The target is a secretion system C-terminal sorting domain-containing protein from a Bacteroidales bacterium.

Target sequence, possibly a single domain of the protein: MAKLYQNSPNPFKTETKIRFEIPQLVNSARLYICNMTGTLLKSIAINQRGPGNVIINANEFNSGMYLYSLVNDGKIIDTKQMLLTE

Starting nanobody, numbered sequentially along the chain: QVKLQESGGGLVQPGGSLRLSCASSVPLSRLLRMGWYRQAPGKQRELVAGITTVGITDYADSVKGRFTISRDDAKNTVFLQMNSLTTEDTAVYYCNAAQLGASGLSHYWGQGTQVTVSS

The two are predicted to dock like this:
């Protein structure tokens, strides 16, 4: 069963880990990072299946709130928010 | 493909209220964000209000405190409650949906509904 976990640490100052689980049968998996107004900021292809994670570095973004979404085979599985602090 | 249908526009006097609806052909949970934009004659289309799939809202400064965006997931519909309308709110109002898919972010638009505020 596909799962998206809350990033840790949250809030974060330097980096955060986003964990997920992606079923073996999923053909295409991506993690998207967007701002609160829905602008796409980063797209990460996920080639691993089963448990996995990605690291997000604070230097890629300004302080603020962001959304991250797991998308499997073109469909949003879940969306969570994270807070980047100074 | 996401299809959006606006309704609820019309003629209203200054100080009046209208409620716009936007029905989506897909569940709202499959859309990252829905929003309302408006375009007055001779002007560029501008953001009015938006709501994300996690319920976070945002508003243009010109409508804060007067307009409220909301969503009803069971009806696949987003609403814009417009109170204390002025003639400056006269415009065509467009529903927008932002969908995240395999190829990134796509935007879908309704055909628009006219709101006219005049005495």
């Amino acid at each position: 069963m596909a799962k998206l976990y809350q990033n840790s640490p949250n809030p974060f100052k330097t980096e955060t880990k986003i964990r997920f689980e992606i079923p073996q049968l999923v053909n295409s998996a991506r993690l998207y990072i967007c701002n609160m107004t829905g602008t796409l900021l980063k797209s990460i292809a996920i080639n691993q299946r089963g448990p996995g994670n990605v690291i997000i570095n604070a230097n890629e973004f300004n302080s603020g709130m962001y959304l991250y979404s797991l998308v499997n085979d073109g469909k949003i599985i879940d969306t969570k928010q994270m807070l980047l602090t100074e | 493909q996401v299809k959006l249908q606006e309704s609820g526009g019309g003629l209203v006097q200054p100080g009046g209220s209208l409620r716009l609806s936007c029905a989506s052909s897909v569940p709202l949970s499959r859309l990252l964000r829905m929003g309302w934009y408006r375009q007055a004659p001779g002007k560029q289309r501008e953001l009015v209000a938006g709501i994300t799939t996690v319920g976070i809202t945002d508003y243009a400064d010109s409508v804060k405190g007067r307009f409220t965006i909301s969503r009803d997931d069971a009806k696949n519909t987003v609403f814009l409650q417009m109170n204390s309308l002025t003639t400056e709110d006269t415009a065509v109002y467009y529903c927008n949906a932002a969908q995240l898919g395999a190829s990134g972010l796509s935007h879908y638009w309704g055909q628009g509904t006219q709101v006219t505020v005049s005495s």

Every structure here is computed, and every verdict on binding is drawn from those models rather than from measurement.

The first mutant has glutamine in place of the nanobody's Thr53 and aspartate in place of its Leu100, and is predicted to diminish binding sharply. In the starting design, Thr53 in CDR2 rests against the target's Thr79, while Leu100 in CDR3 lies on the target's Tyr32, Cys34 and Ile76. The mutant cannot be placed reliably, so its contacts are unknown. A charge on that largely nonpolar patch is a plausible cause, though the two mutations cannot be judged separately. The starting design remains the incumbent, the best so far.

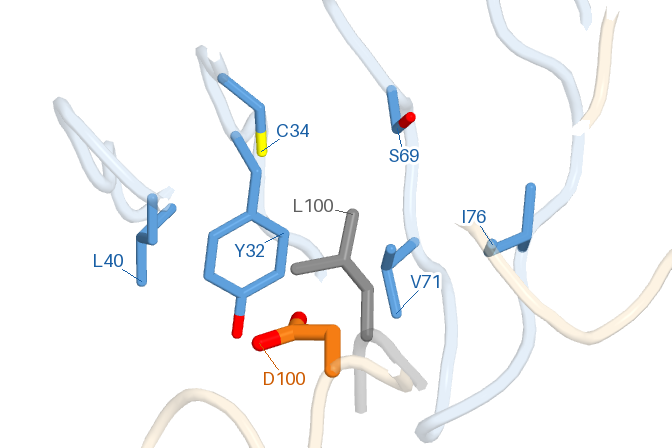
Aspartate in place of Leu100, laid onto the earlier pose near the target's Tyr32, Cys34 and Ile76, with the old side chain gray, the new one orange and target residues blue. Throughout, dashed lines are the polar contacts of just the one model drawn; a bond that most other predictions lack is treated as absent in the text.

With arginine in place of His107 in CDR3, the modelled interface improves. The histidine has no consistent contact with the target, whereas the arginine hydrogen-bonds to the backbone of the target's loop residues Thr37 and Gly38. Its length and hydrogen-bond donors probably let it reach carbonyl oxygens that histidine cannot. This mutant becomes the incumbent.

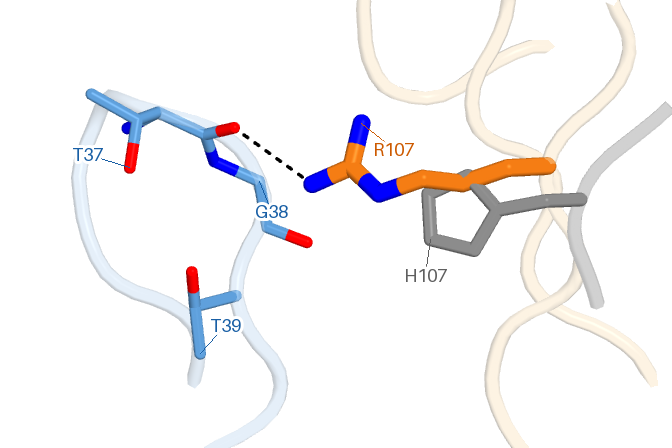
Arginine in place of His107, with the target's Thr37, Gly38 and Thr39.

Serine in place of Ile56 in CDR2 is favored by the calculation. The isoleucine leans on the target's Met36; the serine instead forms a hydrogen bond with the target's Gln81, and the nanobody's Val54 gains contact with the target's Leu67. A smaller, polar side chain may let this loop settle more closely. Ser56 is carried forward.

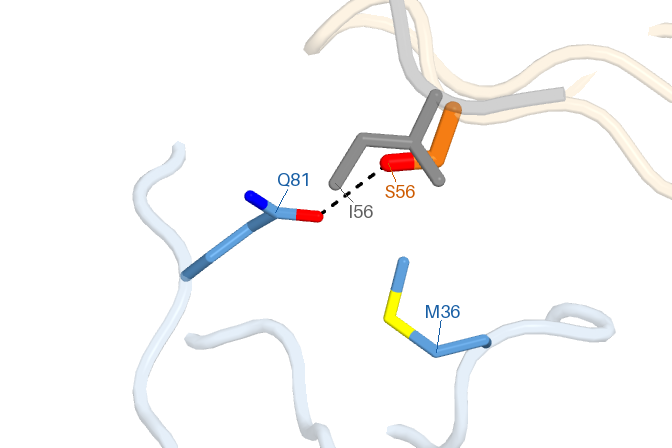
Serine in place of Ile56, with the target's Met36 and Gln81.

Valine in place of Gly101 in CDR3 makes the modelled interface deteriorate severely. The backbone at this position still hydrogen-bonds to the target's Tyr32, but the nanobody's Gly104 loses its own bond to that tyrosine, and Leu100 loses the target's Cys34. These losses suggest that the loop needs the compactness or conformational freedom of glycine. The incumbent keeps Gly101.

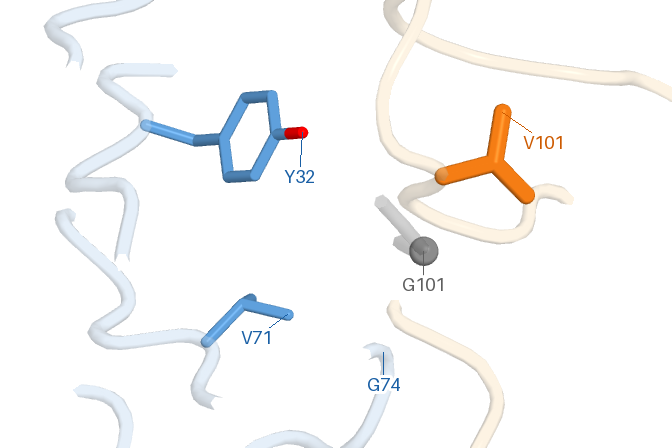
Valine in place of Gly101, with the target's Tyr32, Val71 and Gly74.

Asparagine in place of Leu31 in CDR1 is computed to be unfavorable and is not retained. The leucine only grazes the target's Ile76, and the asparagine finds no lasting partner. So small a difference in contacts does little to explain the result; the leucine may help support its own loop.

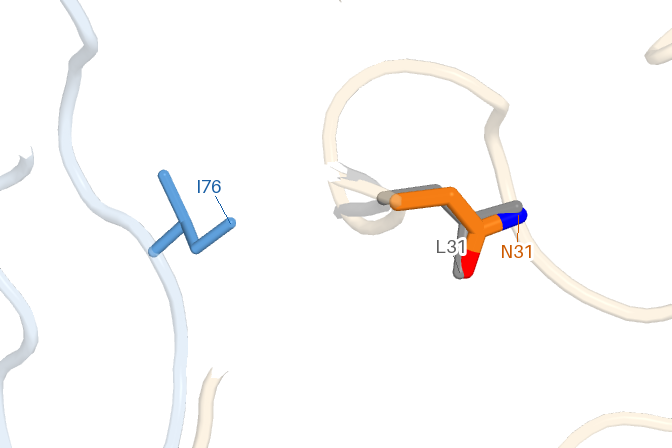
Asparagine in place of Leu31, with the target's Ile76.

The calculation disfavors tyrosine in place of Arg107. In this comparison the arginine makes only light contact with the target's Thr37 and Gly38, and the tyrosine just brushes Gly38. The nanobody's Leu32 gains contact with Gly38, while its Leu100 loses the target's Cys34. A rigid ring seems less able than flexible arginine to engage this stretch of backbone, so Arg107 stays.

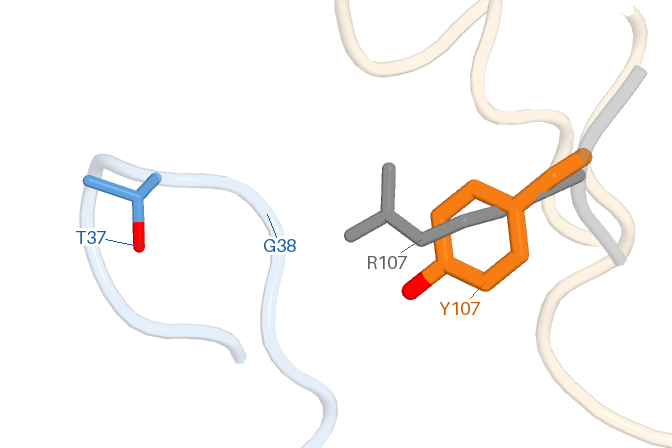
Tyrosine in place of Arg107, with the target's Thr37 and Gly38.

Tyrosine in place of Leu105 in CDR3 is predicted to diminish binding greatly. Both side chains sit against the target's Leu40, so the contacts alone do not account for the loss. The larger, flatter ring may fit that spot less well than leucine. The incumbent is unchanged.

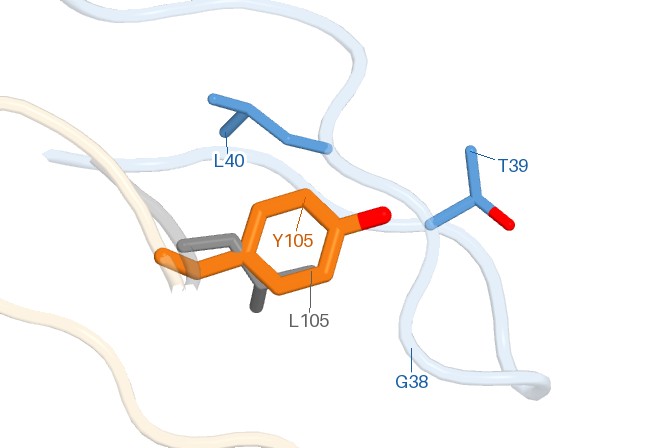
Tyrosine in place of Leu105, with the target's Gly38, Thr39 and Leu40.

A mutant with tyrosine in place of Arg33 in CDR1 and isoleucine in place of Gly104 in CDR3 is strongly disfavored by the calculation. Tyr33 lies against the target's Met36 and Thr37 but lacks the arginine's hydrogen bond to the Thr37 backbone, which the nanobody's Arg107 now engages. Ile104 has no stable contact, forfeiting the glycine's bond to the target's Tyr32.

Farther away, the nanobody's Val54 and Leu100 lose the target's Leu67 and Cys34, respectively, and its Arg30 no longer sits near the like charge of the target's Lys75. This mutant alone cannot show which mutation is responsible, and neither is kept.

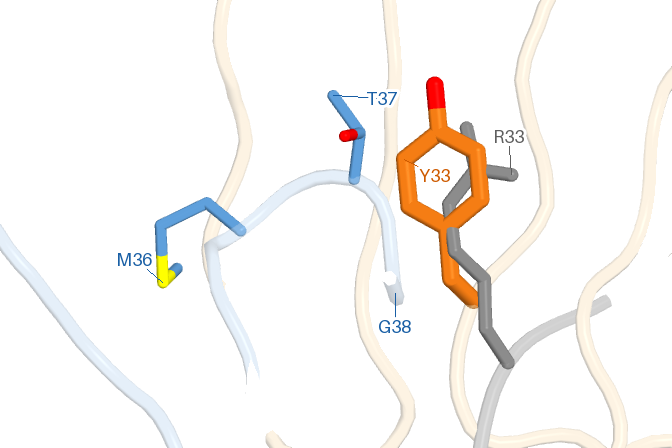
Tyrosine in place of Arg33, with the target's Met36, Thr37 and Gly38.

Lysine in place of Ala102 in CDR3 leaves predicted binding about the same. The backbone hydrogen bond to the target's Tyr32 persists, and the longer side chain reaches the target's Asp73 and Gly74 without forming a salt bridge. There appears to be room for a long residue here, but added contact alone brings no clear gain. The incumbent retains alanine.

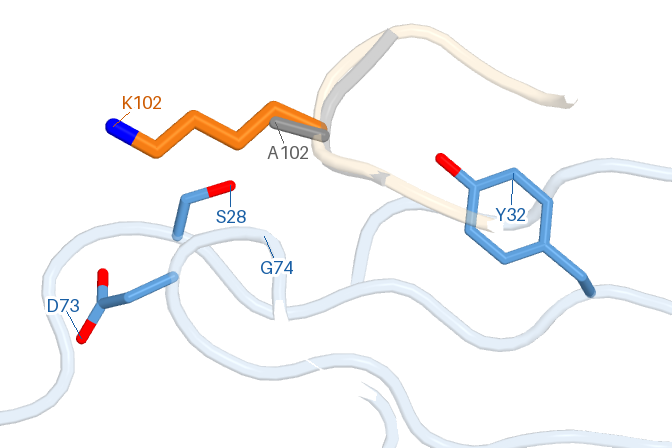
Lysine in place of Ala102, with the target's Ser28, Tyr32, Asp73 and Gly74.

Isoleucine in place of Val54 in CDR2, together with arginine in place of Ala102, is predicted to boost binding. Ile54 covers the same target residues as valine, Leu67, Thr79 and Gln81, with a little more nonpolar bulk. Arg102 keeps the backbone bond to the target's Tyr32 and forms the salt bridge with the target's Asp73 that lysine did not.

Either mutation could supply the gain. It comes even though the nanobody's Leu32 loses contact with Leu67 and its Ser56 loses the bond to Gln81. Both mutations enter the incumbent.

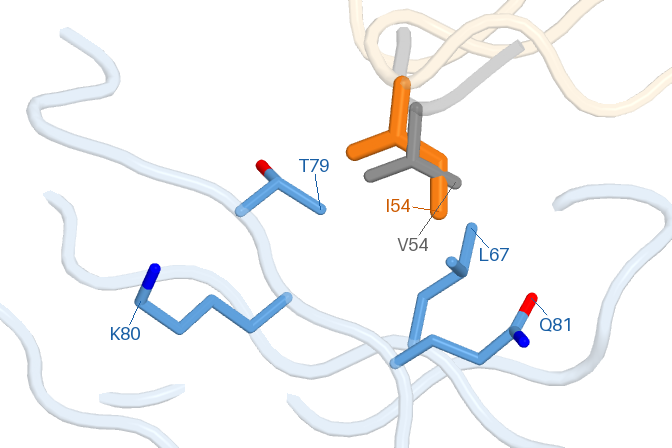
Isoleucine in place of Val54, with the target's Leu67, Thr79 and Gln81.

When asparagine is put in place of both Leu32 in CDR1 and Arg102, the modelled interface deteriorates markedly. Leu32 rests on the target's Cys34, whereas Asn32 touches the target's Ile76. Asn102 still contacts the target's Asp73 and hydrogen-bonds to its Ser28 and Gly74 backbone, but loses the salt bridge and the bond to Tyr32. The nanobody's Leu100 also parts from Cys34 and Ile76. Weaker nonpolar packing and the lost charge pair could each contribute, and the mutant is set aside.

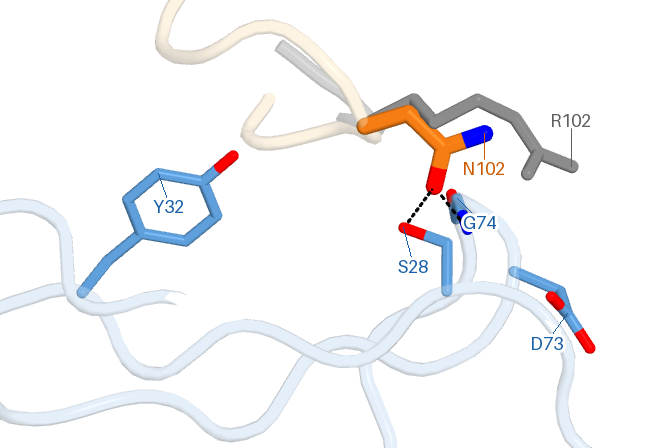
Asparagine in place of Arg102, with the target's Ser28, Tyr32, Asp73 and Gly74.

Aspartate in place of Ile54 is computed to be highly unfavorable. The isoleucine fits against the target's Leu67, Thr79 and Gln81, and with aspartate the model reaches no dependable arrangement of the complex. A carboxylate here would probably have to shed water with no positive partner to compensate. Ile54 remains.

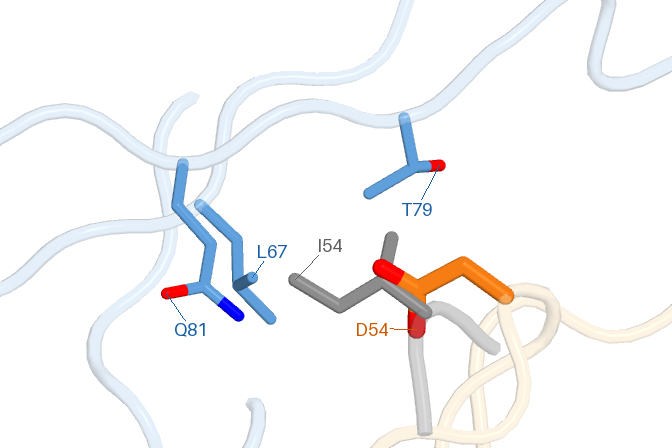
Aspartate in place of Ile54, with the target's Leu67, Thr79 and Gln81.

Asparagine in place of Arg102, this time with valine in place of Leu105, is predicted to diminish binding. Asn102 keeps the backbone bond to the target's Tyr32 and bonds to its Ser28 and Gly74 backbone, but the salt bridge to Asp73 is again absent. The shorter Val105 only skims the target's Gly38 and Leu40. The nanobody's Leu32 regains the target's Leu67 as its Leu100 loses Cys34. The new hydrogen bonds apparently do not offset the combined losses, and neither mutation is adopted.

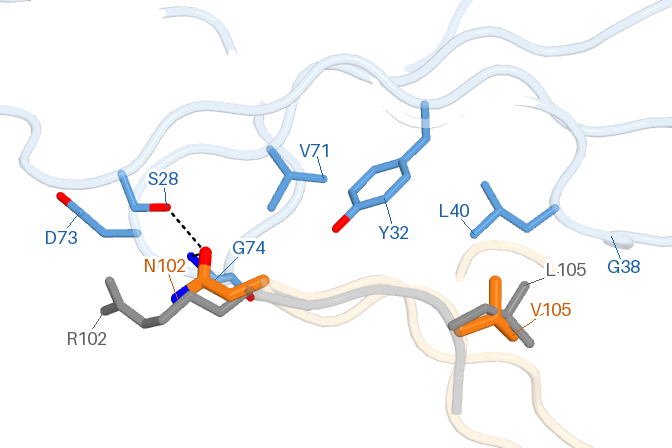
Asparagine in place of Arg102 and valine in place of Leu105, with the target's Ser28, Tyr32, Leu40, Asp73 and Gly74.

The calculation favors isoleucine in place of Thr53. The new side chain preserves contact with the target's Thr79 and extends to its Ile76, although the nanobody's Leu100 loses Cys34. Isoleucine branches like threonine but is longer and has no hydroxyl, which likely suits this nonpolar part of the target's strands. The mutant takes over as incumbent.

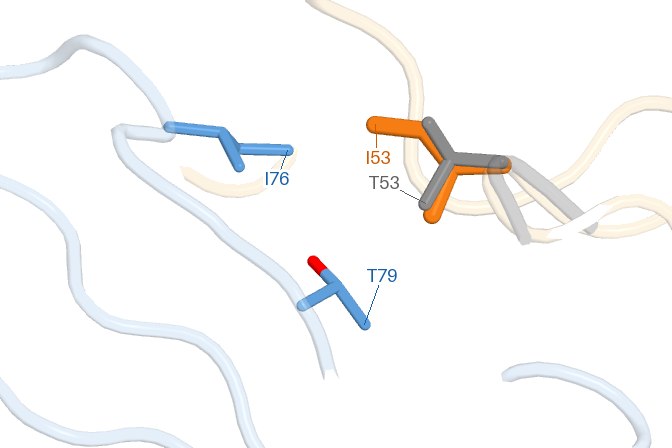
Isoleucine in place of Thr53, with the target's Ile76 and Thr79.

Proline in place of Leu105 brings a steep deterioration in the modelled interface. It still touches the target's Leu40, and the nanobody's Leu32 gains the target's Gly38, but Arg107 loses its hydrogen bond to the Gly38 backbone. Proline's constrained ring may reshape CDR3. Taken with tyrosine and valine, the result suggests that leucine's particular shape matters here, and Leu105 is kept.

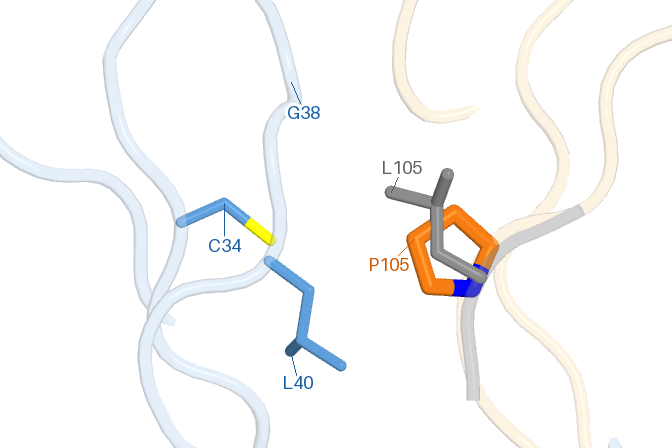
Proline in place of Leu105, with the target's Cys34, Gly38 and Leu40.

Leucine in place of Gly101 is heavily disfavored by the calculation. As with valine, the residue's own backbone bond to the target's Tyr32 survives while its neighbors suffer. Leu100 loses the target's Ile76, and Arg102 loses its bonds to Tyr32 and the Asp73 backbone. The nanobody's Arg33 gains a bond to the backbone of the target's Met36, which seems insufficient compensation. Both substitutions point to a loop with little tolerance for bulk here, so glycine stays.

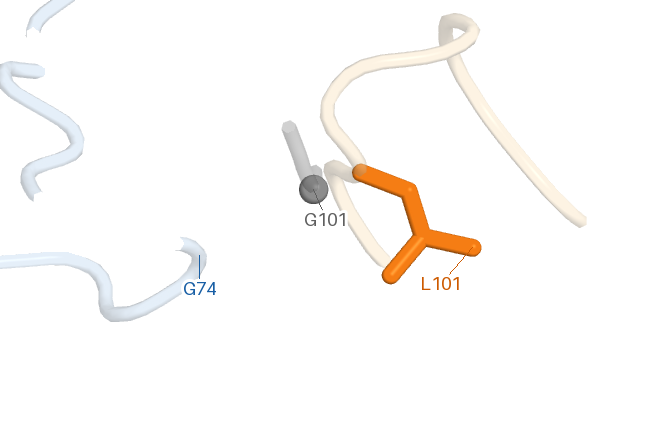
Leucine in place of Gly101, with the target's Gly74.

With tyrosine in place of Leu100, predicted binding falls a long way. The tyrosine keeps leucine's contacts with the target's Tyr32, Val71 and Ile76, adds Cys34 and Ser69, and hydrogen-bonds to Ser69. The nanobody's Arg102, however, loses its bonds to Tyr32 and the Asp73 backbone, along with its packing against Asp73. The ring probably wins its own contacts by displacing the rest of the loop. The incumbent keeps leucine.

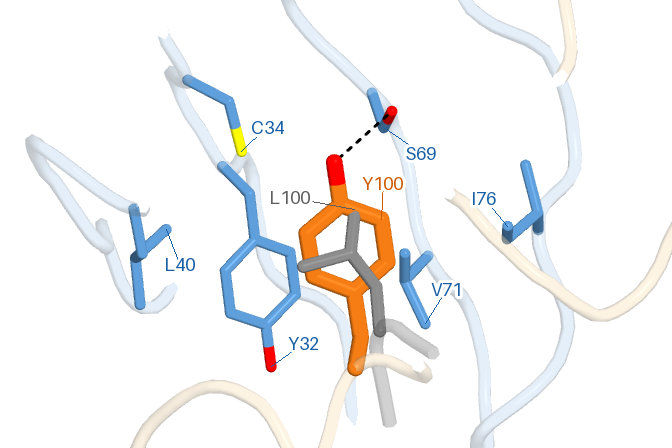
Tyrosine in place of Leu100, with the target's Tyr32, Cys34, Ser69, Val71 and Ile76.

Tyrosine in place of Arg33, now on its own, is computed to be roughly neutral and is not taken up. It trades the hydrogen bond to the target's Thr37 backbone for broader contact with Met36, Thr37 and Gly38. The nanobody's Arg107 bonds to that backbone instead, and its Thr52 gains Met36. This tolerance suggests that isoleucine in place of Gly104 caused most of the earlier double mutant's loss, although the incumbent has changed since then.

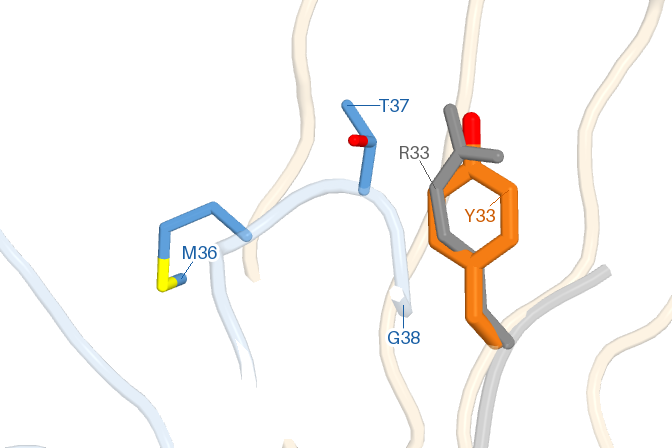
Tyrosine in place of Arg33 as a single mutation, with the target's Met36, Thr37 and Gly38.

The best design overall has isoleucine in place of Thr53 and Val54, serine in place of Ile56, and arginine in place of Ala102 and His107. Its interface is modelled with confidence, and it is predicted to bind far better than the starting nanobody.

Final sequence: QVKLQESGGGLVQPGGSLRLSCASSVPLSRLLRMGWYRQAPGKQRELVAGITIIGSTDYADSVKGRFTISRDDAKNTVFLQMNSLTTEDTAVYYCNAAQLGRSGLSRYWGQGTQVTVSS

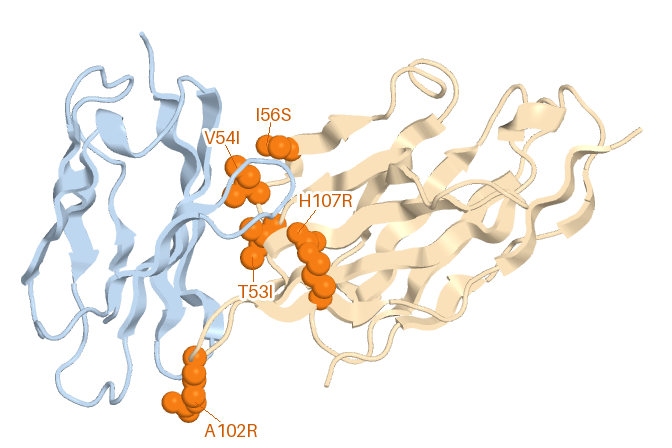
The final complex, with the target pale blue, the nanobody pale orange and the side chains that differ from the start shown as orange spheres.

Against this target, the predictions favor aliphatic side chains of fitting size over the exposed strands. The nanobody's Ile53 and Ile54 cover the target's Ile76, Thr79, Leu67 and Gln81, while its Leu32 meets Cys34 and Leu67. In CDR3, Leu100 lies on the target's Tyr32, Val71 and Ile76, and Leu105 on Leu40. The models also favor glycine at nanobody position 101 and probably 104, where the loop's backbone hydrogen-bonds to the target's Tyr32.

At the target's loops, the predictions favor arginines: Arg102 pairs with the target's Asp73, though its benefit is not isolated, and Arg107 reaches the target's Gly38 backbone. Nanobody position 33 accepts arginine or tyrosine, serine is preferred to isoleucine at 56, and leucine to asparagine at 31. The calculations argue against acidic or amide side chains at the nonpolar contacts, tyrosine at 100, 105 or 107, proline at 105, and bulk at the CDR3 glycines. Extra contacts at one position offer no predicted advantage when they come at the cost of the neighboring loop's fit.